# Mutating a minibinder against a MazG domain

The target is the NTP pyrophosphohydrolase MazG putative catalytic core domain-containing protein from Bacillota.

Target sequence: MEINEIYKQAIETYGKDAQLKMAIEEMAELTQAICKSFRGKDNTDNIVEEIADVEIMLAQLKLIYGIEQYKVDMHKSLKLFRLTQRLNNVDA

Starting binder, 73 residues: SNYTKKEAYKLFAKKILSAAIAKASGNESAETKMVYSLGEAGLKEWTRSFFLERGVELTKDEVDKLVDIMLND

Computed backbone of the complex, before any changes:
């Protein structure tokens, strides 16, 4: 049983719309957790929890929209090429 | 050789990721140094050639989209 089968089961159980709304909710909770850290509170444990929630929901988004992982990986590789180019320009 | 389009995209992603890692670690091959020195037109030609060597002919729009992400997005 792969982790993706757990995600598929969640989507079948709750429905695509419910999982999309949950993804939006989890992203907002991560945003709120980051905002708390600017106010001087150590909020690392909460941020860790919200990162995990968001990652789980992002995996479900890929299934809902029929997005193959390699397309995401390709975009990330291209953006990392750009990032290293920008970083070298700052250091130069 | 005859790669599928999906396989060629995976190989390209791997090639670009390896170049980015080498750049960040200061351990660039001659090819990596050349790729980072290319202007937009040169990078488009290099990209198109990468896929064509693997039996995949990308459209102008497909090449443009890849290179735009690499340089500008």
């Amino acid at each position: 049983m792969e982790i993706n089968e757990i995600y598929k089961q969640a989507i079948e159980t709750y429905g695509k719309d419910a999982q999309l709304k949950m993804a939006i909710e989890e992203m907002a909770e991560l945003t709120q957790a980051i905002c708390k850290s600017f106010r001087g509170k150590d909020n690392t444990d909460n941020i860790v929890e919200e990162i995990a929630d968001v990652e789980i929901m992002l995996a479900q988004l890929k299934l809902i929209y029929g997005i193959e992982q390699y397309k995401v990986d390709m975009h990330k590789s291209l953006k990392l090429f750009r990032l290293t180019q920008r970083l070298n320009n700052v250091d130069a | 050789s005859n790669y599928t389009k999906k396989e060629a995209y995976k190989l390209f992603a791997k090639k670009i990721l390896s170049a980015a890692i080498a750049k960040a670690s200061g351990n660039e091959s001659a090819e990596t140094k050349m790729v980072y020195s290319l202007g937009e037109a040169g990078l488009k030609e290099w990209t198109r050639s990468f896929f064509l060597e693997r039996g995949v002919e990308l459209t102008k729009d497909e090449v443009d989209k890849l290179v735009d992400i690499m340089l500008n997005d």

Every structure and effect described here is a computed prediction, with no binding measured.

## Trial 1: Y36L and I69L

The starting binder is the template, the best design so far. Its Tyr36 lies against the target's Phe81 and Gln85 and hydrogen-bonds to Thr84, while its Ile69 meets the target's His75 and Leu78. Suppose Y36L and I69L were introduced. What would happen to predicted binding?

It would probably weaken sharply, and the complex cannot be modelled reliably. Leucine lacks tyrosine's ring and hydroxyl and branches differently from isoleucine, so either mutation could spoil the fit. The template stays.

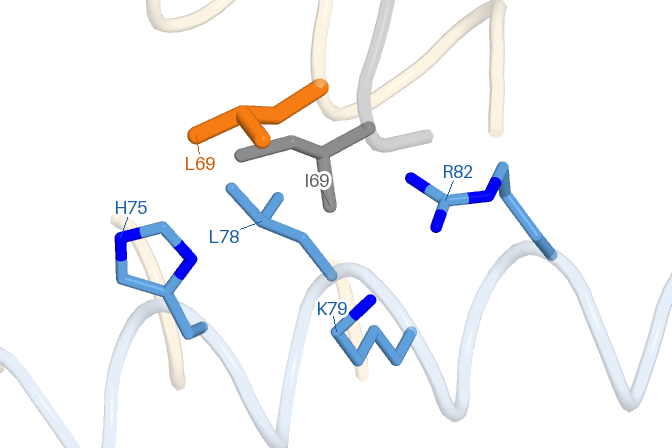
I69L beside target His75, Leu78, Lys79 and Arg82, with the old side chain gray, the new one orange and target residues blue. In every panel, a dashed line is a polar contact in that particular model; the text goes by what most predictions agree on, which may be fewer bonds.

## Trial 2: F12K and L66G

Binder Phe12, in helix 1, and Leu66, in helix 4, both touch the target's Leu78, and Leu66 also reaches its Met74. How would you describe the predicted impact of F12K and L66G on binding?

Strongly negative, most likely, with no dependable placement on the target. Lysine brings charge to a greasy patch, while glycine removes a side chain and tends to destabilize helices. Both are plausible causes, and neither is kept.

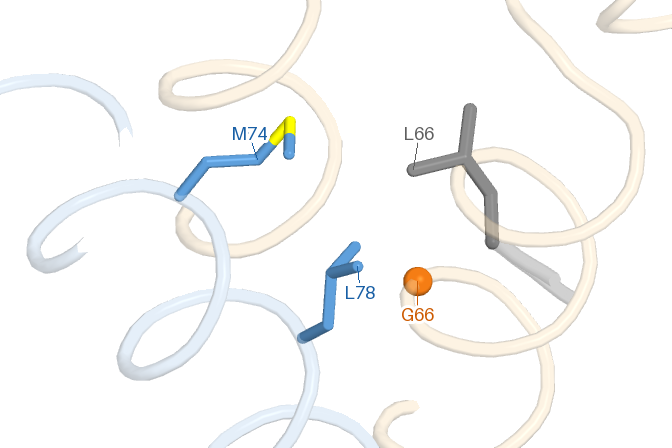
L66G near target Met74 and Leu78, with the variant laid onto the earlier design's pose.

## Trial 3: F12V, K23H and I69E

The binder's Phe12 rests on target Leu78, its Lys23 on Thr84 and Asn88, and its Ile69 on His75 and Leu78. Do F12V, K23H and I69E hurt or help predicted binding?

They hurt badly, leaving the binding mode uncertain. A smaller side chain at 12 and a carboxylate at 69 may strip the hydrophobic cover from target Leu78, though histidine could also contribute. The template stands.

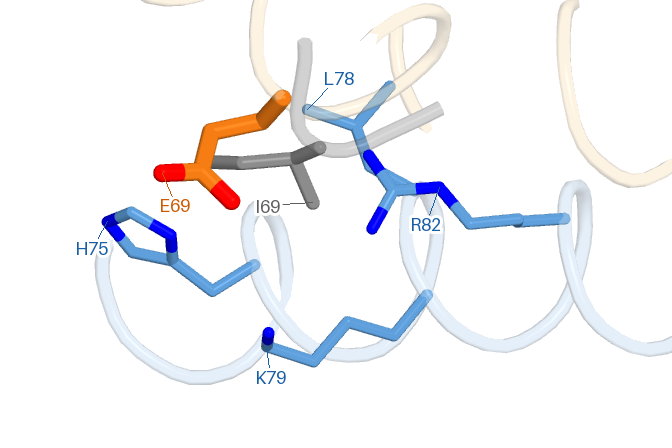
I69E with target His75, Leu78, Lys79 and Arg82.

## Trial 4: Y9F and A13T

In binder helix 1, Tyr9 contacts the target's Tyr70 and Met74. Binder Ala13 touches target Met74 and makes a backbone hydrogen bond to Ser77. Do Y9F and A13T make this a weaker binder in the prediction?

No, predicted binding is essentially unchanged, and the template stays. Phe9 keeps the same partners, suggesting that the ring matters more than the hydroxyl. Thr13 meets target Asp73 and Met74 but loses the bond to Ser77, while binder Leu71 gains a backbone hydrogen bond to target Arg82.

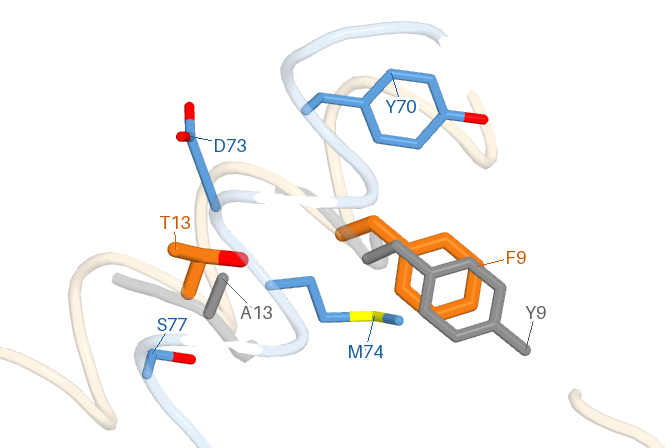
A13T and Y9F among target Tyr70, Asp73, Met74 and Ser77.

## Trial 5: K10Y, L17V and A24N

Binder Lys10 leans on the target's Tyr70. Further along helix 1, Leu17 grazes target Ser77 and Leu80, and Ala24 grazes Thr84. Will K10Y, L17V and A24N let the modelled binder engage more strongly?

No, it is predicted to engage far less strongly, and no credible complex emerges. The old contacts offer little explanation. Valine and asparagine are poorer helix formers than the residues they replace, which may unsettle helix 1. The mutations are dropped.

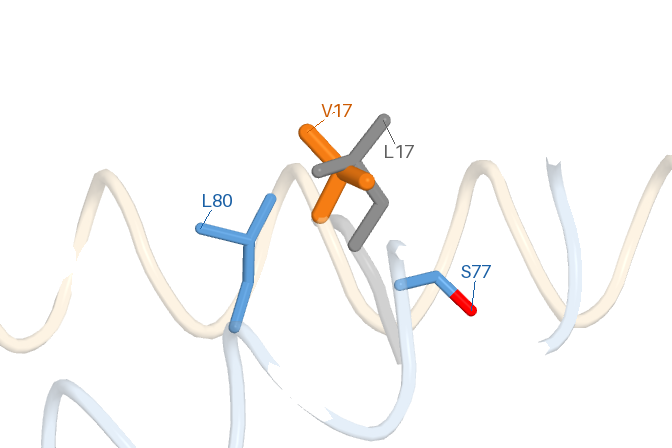
L17V next to target Ser77 and Leu80.

## Trial 6: K6Y and L71R

The binder's Lys6 forms a salt bridge with target Glu68 and touches Tyr70. Its Leu71, in helix 4, only brushes target Arg82 and Gln85. Could K6Y and L71R cost it some of its predicted grip?

Yes, the modelled grip loosens, so the template stays. Tyr6 still meets target Tyr70 but cannot form the salt bridge, and Arg71 brings positive charge near target Arg82. Binder Asp73 also loses its bridge to target Lys79, and binder Tyr36 its contact with target Gln85. Poorer charge pairing may be responsible.

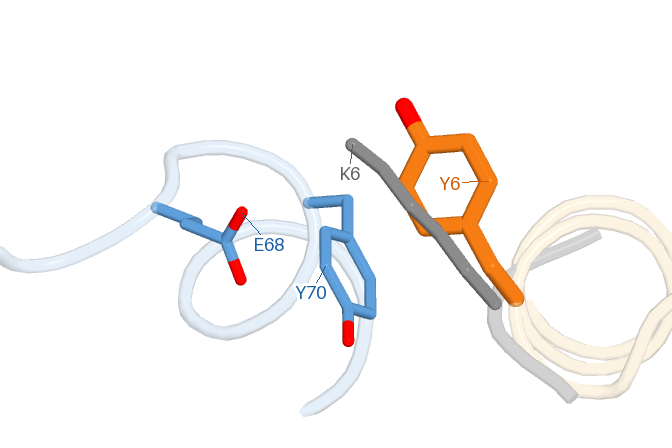
K6Y beside target Glu68 and Tyr70.

## Trial 7: K23T and M70E

Binder Lys23 lies along the target's Thr84 and Asn88, and binder Met70, in helix 4, nestles against its Leu78 and Phe81. If K23T and M70E were introduced, what would happen to predicted binding?

It would probably fall steeply, with no trustworthy arrangement of the two chains. Burying glutamate against leucine and phenylalanine should be costly, although the shorter threonine may share the blame. Neither carries forward.

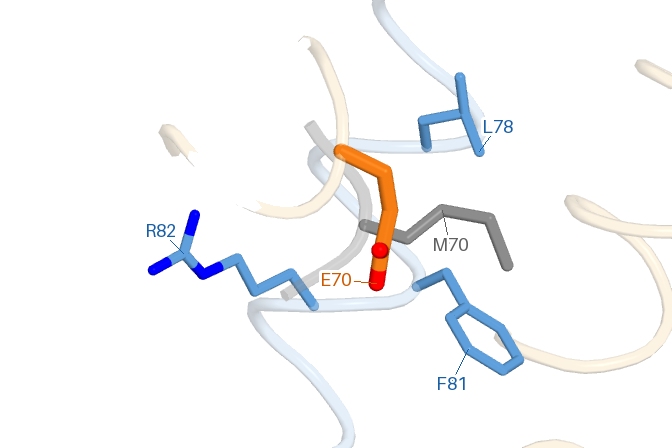
M70E facing target Leu78, Phe81 and Arg82.

## Trial 8: K6E, Y9H and Y36F

The binder's Lys6 pairs with target Glu68 and touches Tyr70, and its Tyr9 covers Tyr70 and Met74. Its Tyr36, in helix 2, meets target Phe81 and Gln85 and hydrogen-bonds to Thr84. What is the predicted impact of K6E, Y9H and Y36F on binding?

Negative, most likely, and the docking is too uncertain to read contacts from. Glu6 could repel target Glu68, His9 offers a smaller, more polar ring, and Phe36 has no hydroxyl. Their effects cannot be separated, and the template remains.

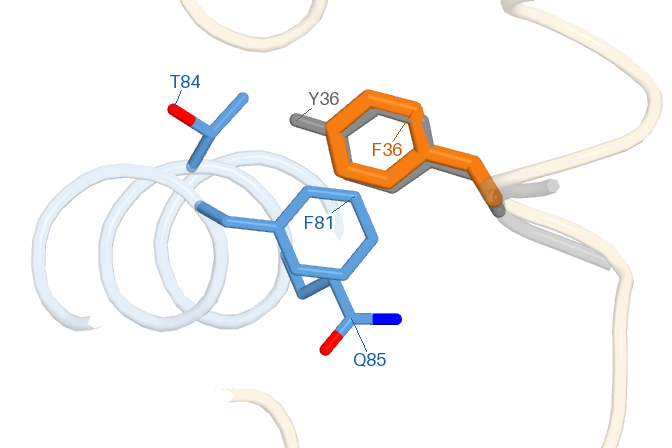
Y36F with target Phe81, Thr84 and Gln85.

## Trial 9: K23R and L71I

Binder Lys23 contacts the target's Thr84 and Asn88, while binder Leu71 skims its Arg82 and Gln85. Are K23R and L71I predicted to hurt or help binding?

Neither. Arg23 keeps lysine's partners, and Ile71 stays at the fringe of target Arg82. Both mutations preserve the side chain's character, which probably explains the similar prediction. The template is retained.

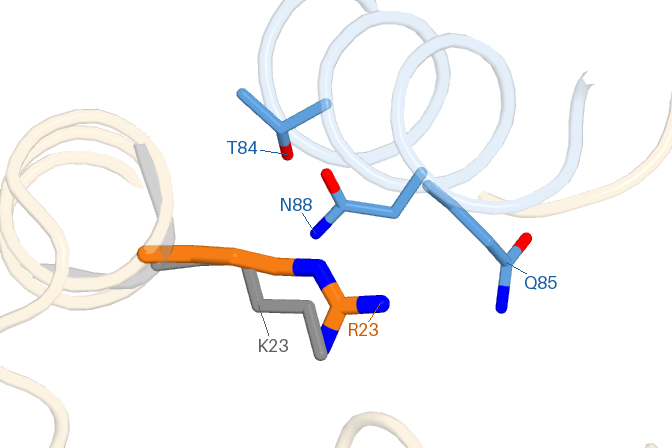
K23R alongside target Thr84, Gln85 and Asn88.

## Trial 10: K23M and D73Q

Binder Lys23 touches target Thr84 and Asn88. At the binder's C-terminus, Asp73 forms salt bridges with target Lys79 and Arg82. Do K23M and D73Q make it a weaker binder in the model?

No, it is predicted to be a stronger one, and this becomes the template. Met23 only grazes target Asn88, and Gln73 rests against target Lys79 without a salt bridge. Binder Leu71 gains a backbone hydrogen bond to target Arg82, but that also appeared in trial 4 without an overall gain. The contacts do not explain the improvement, though the lost bridges seem dispensable.

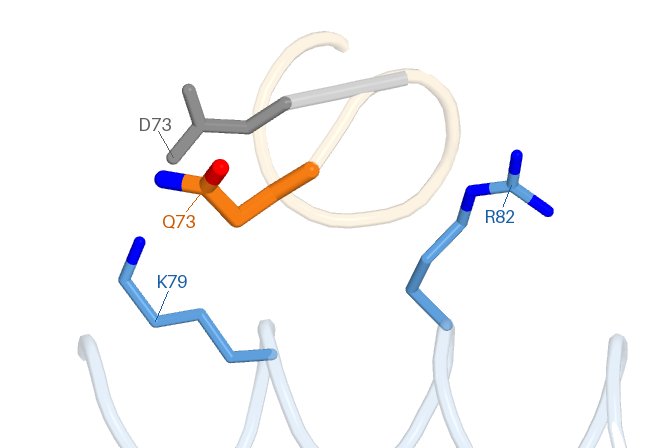
D73Q near target Lys79 and Arg82.

## Trial 11: K6V and A13W

The template's Lys6 engages target Glu68 and Tyr70, and its Ala13 sits against Met74 with a backbone hydrogen bond to Ser77. Will K6V and A13W give stronger predicted engagement?

No, far weaker, and the model cannot place the binder with confidence. Valine forfeits the salt bridge, and tryptophan may be too bulky where the helices approach closely. Both are discarded.

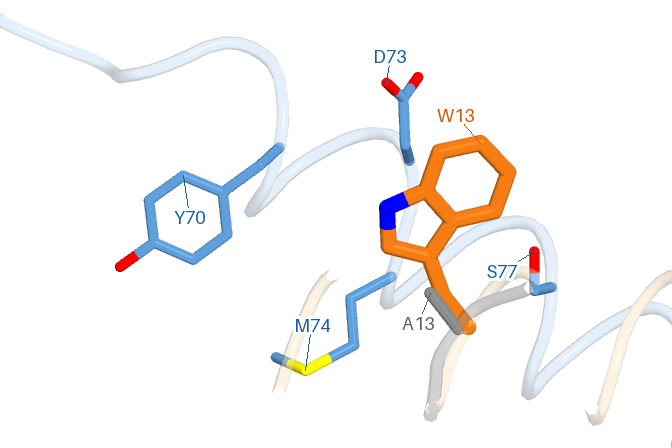
A13W among target Tyr70, Asp73, Met74 and Ser77.

## Trial 12: A20M, M70W and N72W

Binder Ala20 touches the target's Leu80, binder Met70 fits against its Leu78 and Phe81, and binder Asn72 brushes its Arg82. Could A20M, M70W and N72W loosen the predicted grip?

Yes, the modelled grip loosens greatly, with no convincing complex. Every replacement is larger, so crowding is a reasonable guess, though its site is unknown. The template stays.

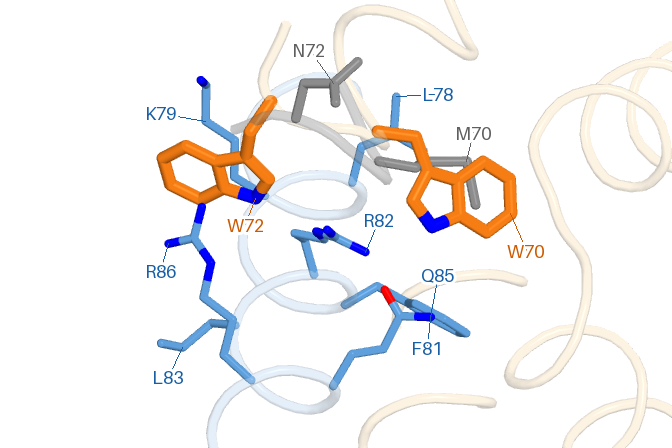
M70W and N72W near target Leu78, Lys79, Phe81, Arg82 and Gln85.

## Trial 13: K6R and Y36K

The binder's Lys6 bridges to target Glu68 and touches Tyr70, while its Tyr36 engages Phe81, Thr84 and Gln85. Suppose K6R and Y36K were introduced. How would predicted binding respond?

It would probably weaken, so neither is kept. Arg6 preserves lysine's interactions, but Lys36 merely grazes target Asn88. Binder Ala19, Ala20 and Met23 now meet target Phe81, while binder Phe12 and Leu66 leave target Leu78. Losing the ring may have shifted the interface, although Y36K is not tested alone.

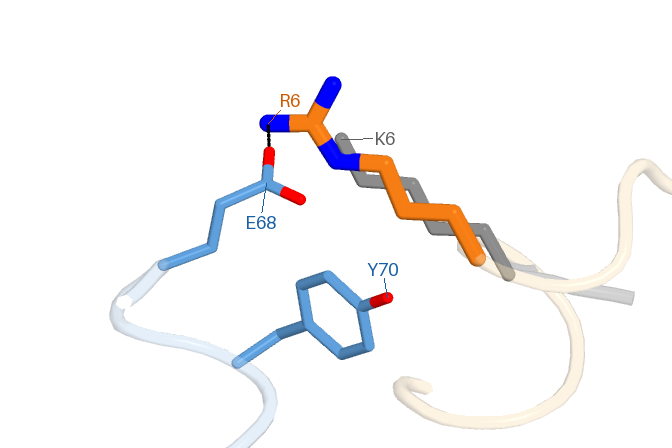
K6R beside target Glu68 and Tyr70.

## Trial 14: A13S and L66M

Binder Ala13 touches target Met74 and bonds through its backbone to Ser77. Binder Leu66 lies against target Met74 and Leu78. How would you describe the predicted effect of A13S and L66M on binding?

Positive, most likely, and the variant becomes the template. Ser13 keeps alanine's contacts and adds a side-chain hydrogen bond to target Ser77, while Met66 holds Leu78 but leaves Met74. Binder Ile69 gains target Lys79, and binder Phe12 now rests on target Met74 instead of Leu78. A small hydroxyl and a flexible hydrophobic chain may each improve the fit.

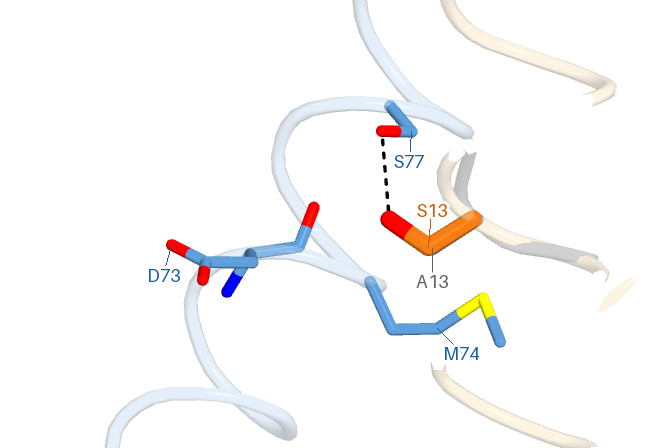
A13S with target Asp73, Met74 and Ser77.

## Trial 15: S13T, I69P and L71A

The template's Ser13 touches target Met74 and hydrogen-bonds to Ser77. Its Ile69 contacts target His75, Leu78 and Lys79, and its Leu71 backbone bonds to Arg82. Do S13T, I69P and L71A hurt or help predicted binding?

They hurt, and the template stays. Thr13 meets target Asp73 and Met74, losing the bonds to Ser77, while Pro69 and Ala71 make no lasting contact. Binder Lys6, Ala20 and Met66 lose interactions too, despite new ones from binder Phe12, Tyr36 and Val67. Threonine was tolerated in trial 4, so proline distorting helix 4 is a likelier cause, though unproven.

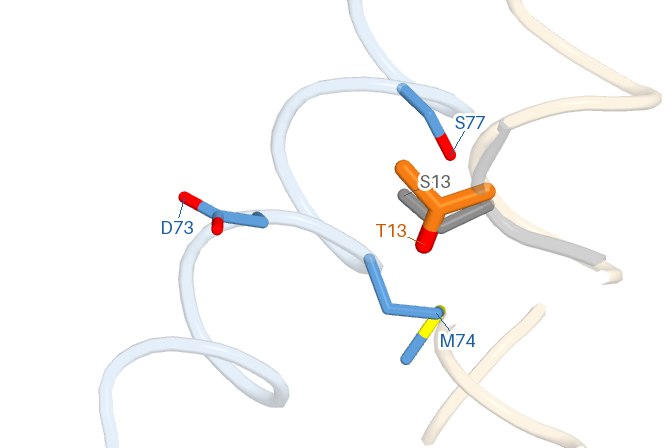
S13T near target Asp73, Met74 and Ser77.

## Trial 16: I16Q and I69L

Binder Ile16, in helix 1, lies against the target's Ser77 and Phe81, and binder Ile69 against its His75, Leu78 and Lys79. Do I16Q and I69L make for a weaker predicted binder?

Yes, much weaker, with no reliable bound structure. Glutamine puts a polar amide into a largely hydrophobic site. I69L also featured in trial 1, but never appears alone, so its share is unknown. The template is unchanged.

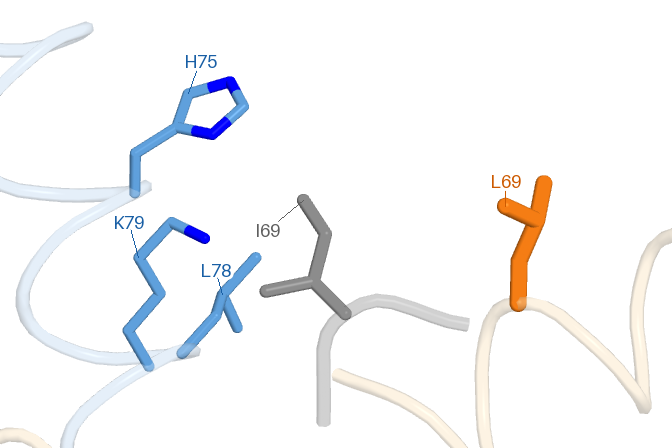
I69L by target His75, Leu78 and Lys79, with the variant laid onto the earlier design's pose.

## Trial 17: F12M, I16L and L17D

The binder's Phe12 touches target Met74, its Ile16 meets Ser77 and Phe81, and its Leu17 skims Ser77 and Leu80. Will F12M, I16L and L17D let it engage more strongly in the prediction?

Yes, it is modelled to engage more strongly, and all are kept. Met12 stays on target Met74, Leu16 contacts Ser77 and Leu78, and Asp17 hydrogen-bonds to Ser77. Binder Leu43, in helix 3, now reaches target Phe81. Binder Ser13 loses its Met74 contact and side-chain bond to Ser77, and binder Tyr36 its bond to target Thr84. The new polar partner for Ser77 and the hydrophobic repacking may both contribute.

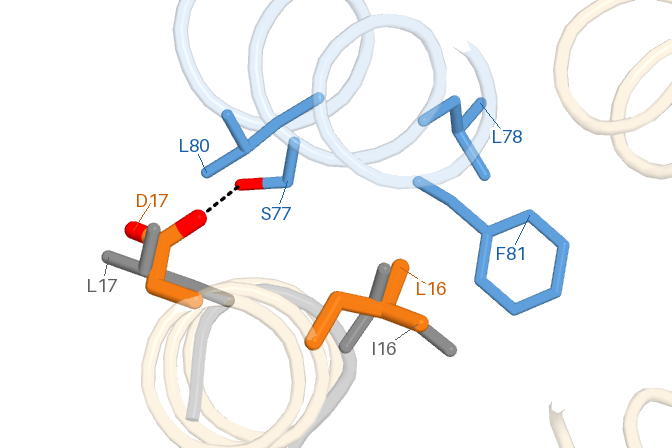
I16L and L17D with target Ser77, Leu78, Leu80 and Phe81.

## What the predictions favor

The best design comes from trial 17 and carries F12M, A13S, I16L, L17D, K23M, L66M and D73Q. It is predicted to bind far better than the starting binder, with a confidently modelled interface.

Final binder: SNYTKKEAYKLMSKKLDSAAIAMASGNESAETKMVYSLGEAGLKEWTRSFFLERGVELTKDEVDKMVDIMLNQ

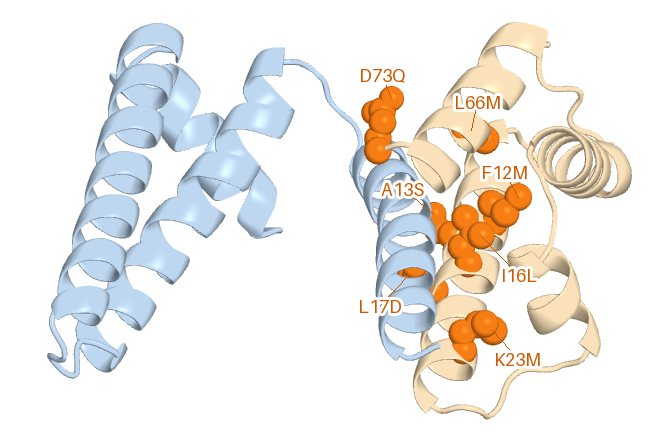
The final complex, with the target pale blue, the binder pale orange and side chains that differ from the start as orange spheres.

The predictions favor hydrophobic cover along the target helix bearing Met74, Leu78 and Phe81. Binder Met12 covers Met74, binder Leu16, Met66, Ile69 and Met70 surround Leu78, and binder Val35, Tyr36, Leu43 and Met70 meet Phe81. Every variant replacing Tyr36, Ile69 or Met70 fares worse, though always with other mutations present.

Toward one end, the favored binder has a positive side chain at 6 for target Glu68, with an aromatic ring at 9 and Lys10 against target Tyr70. Near target Ser77, it has a small residue at 13 and a hydrogen-bonding one, aspartate, at 17. Its Ala20 fits against target Leu80, and its Leu71 backbone bonds to target Arg82. Charge at binder positions 23 and 73 appears unnecessary.

As inferences from combined mutations, the predictions argue against charged or polar side chains on the hydrophobic patch, tryptophan at binder positions 13 and 70, and glycine or proline in helix 4.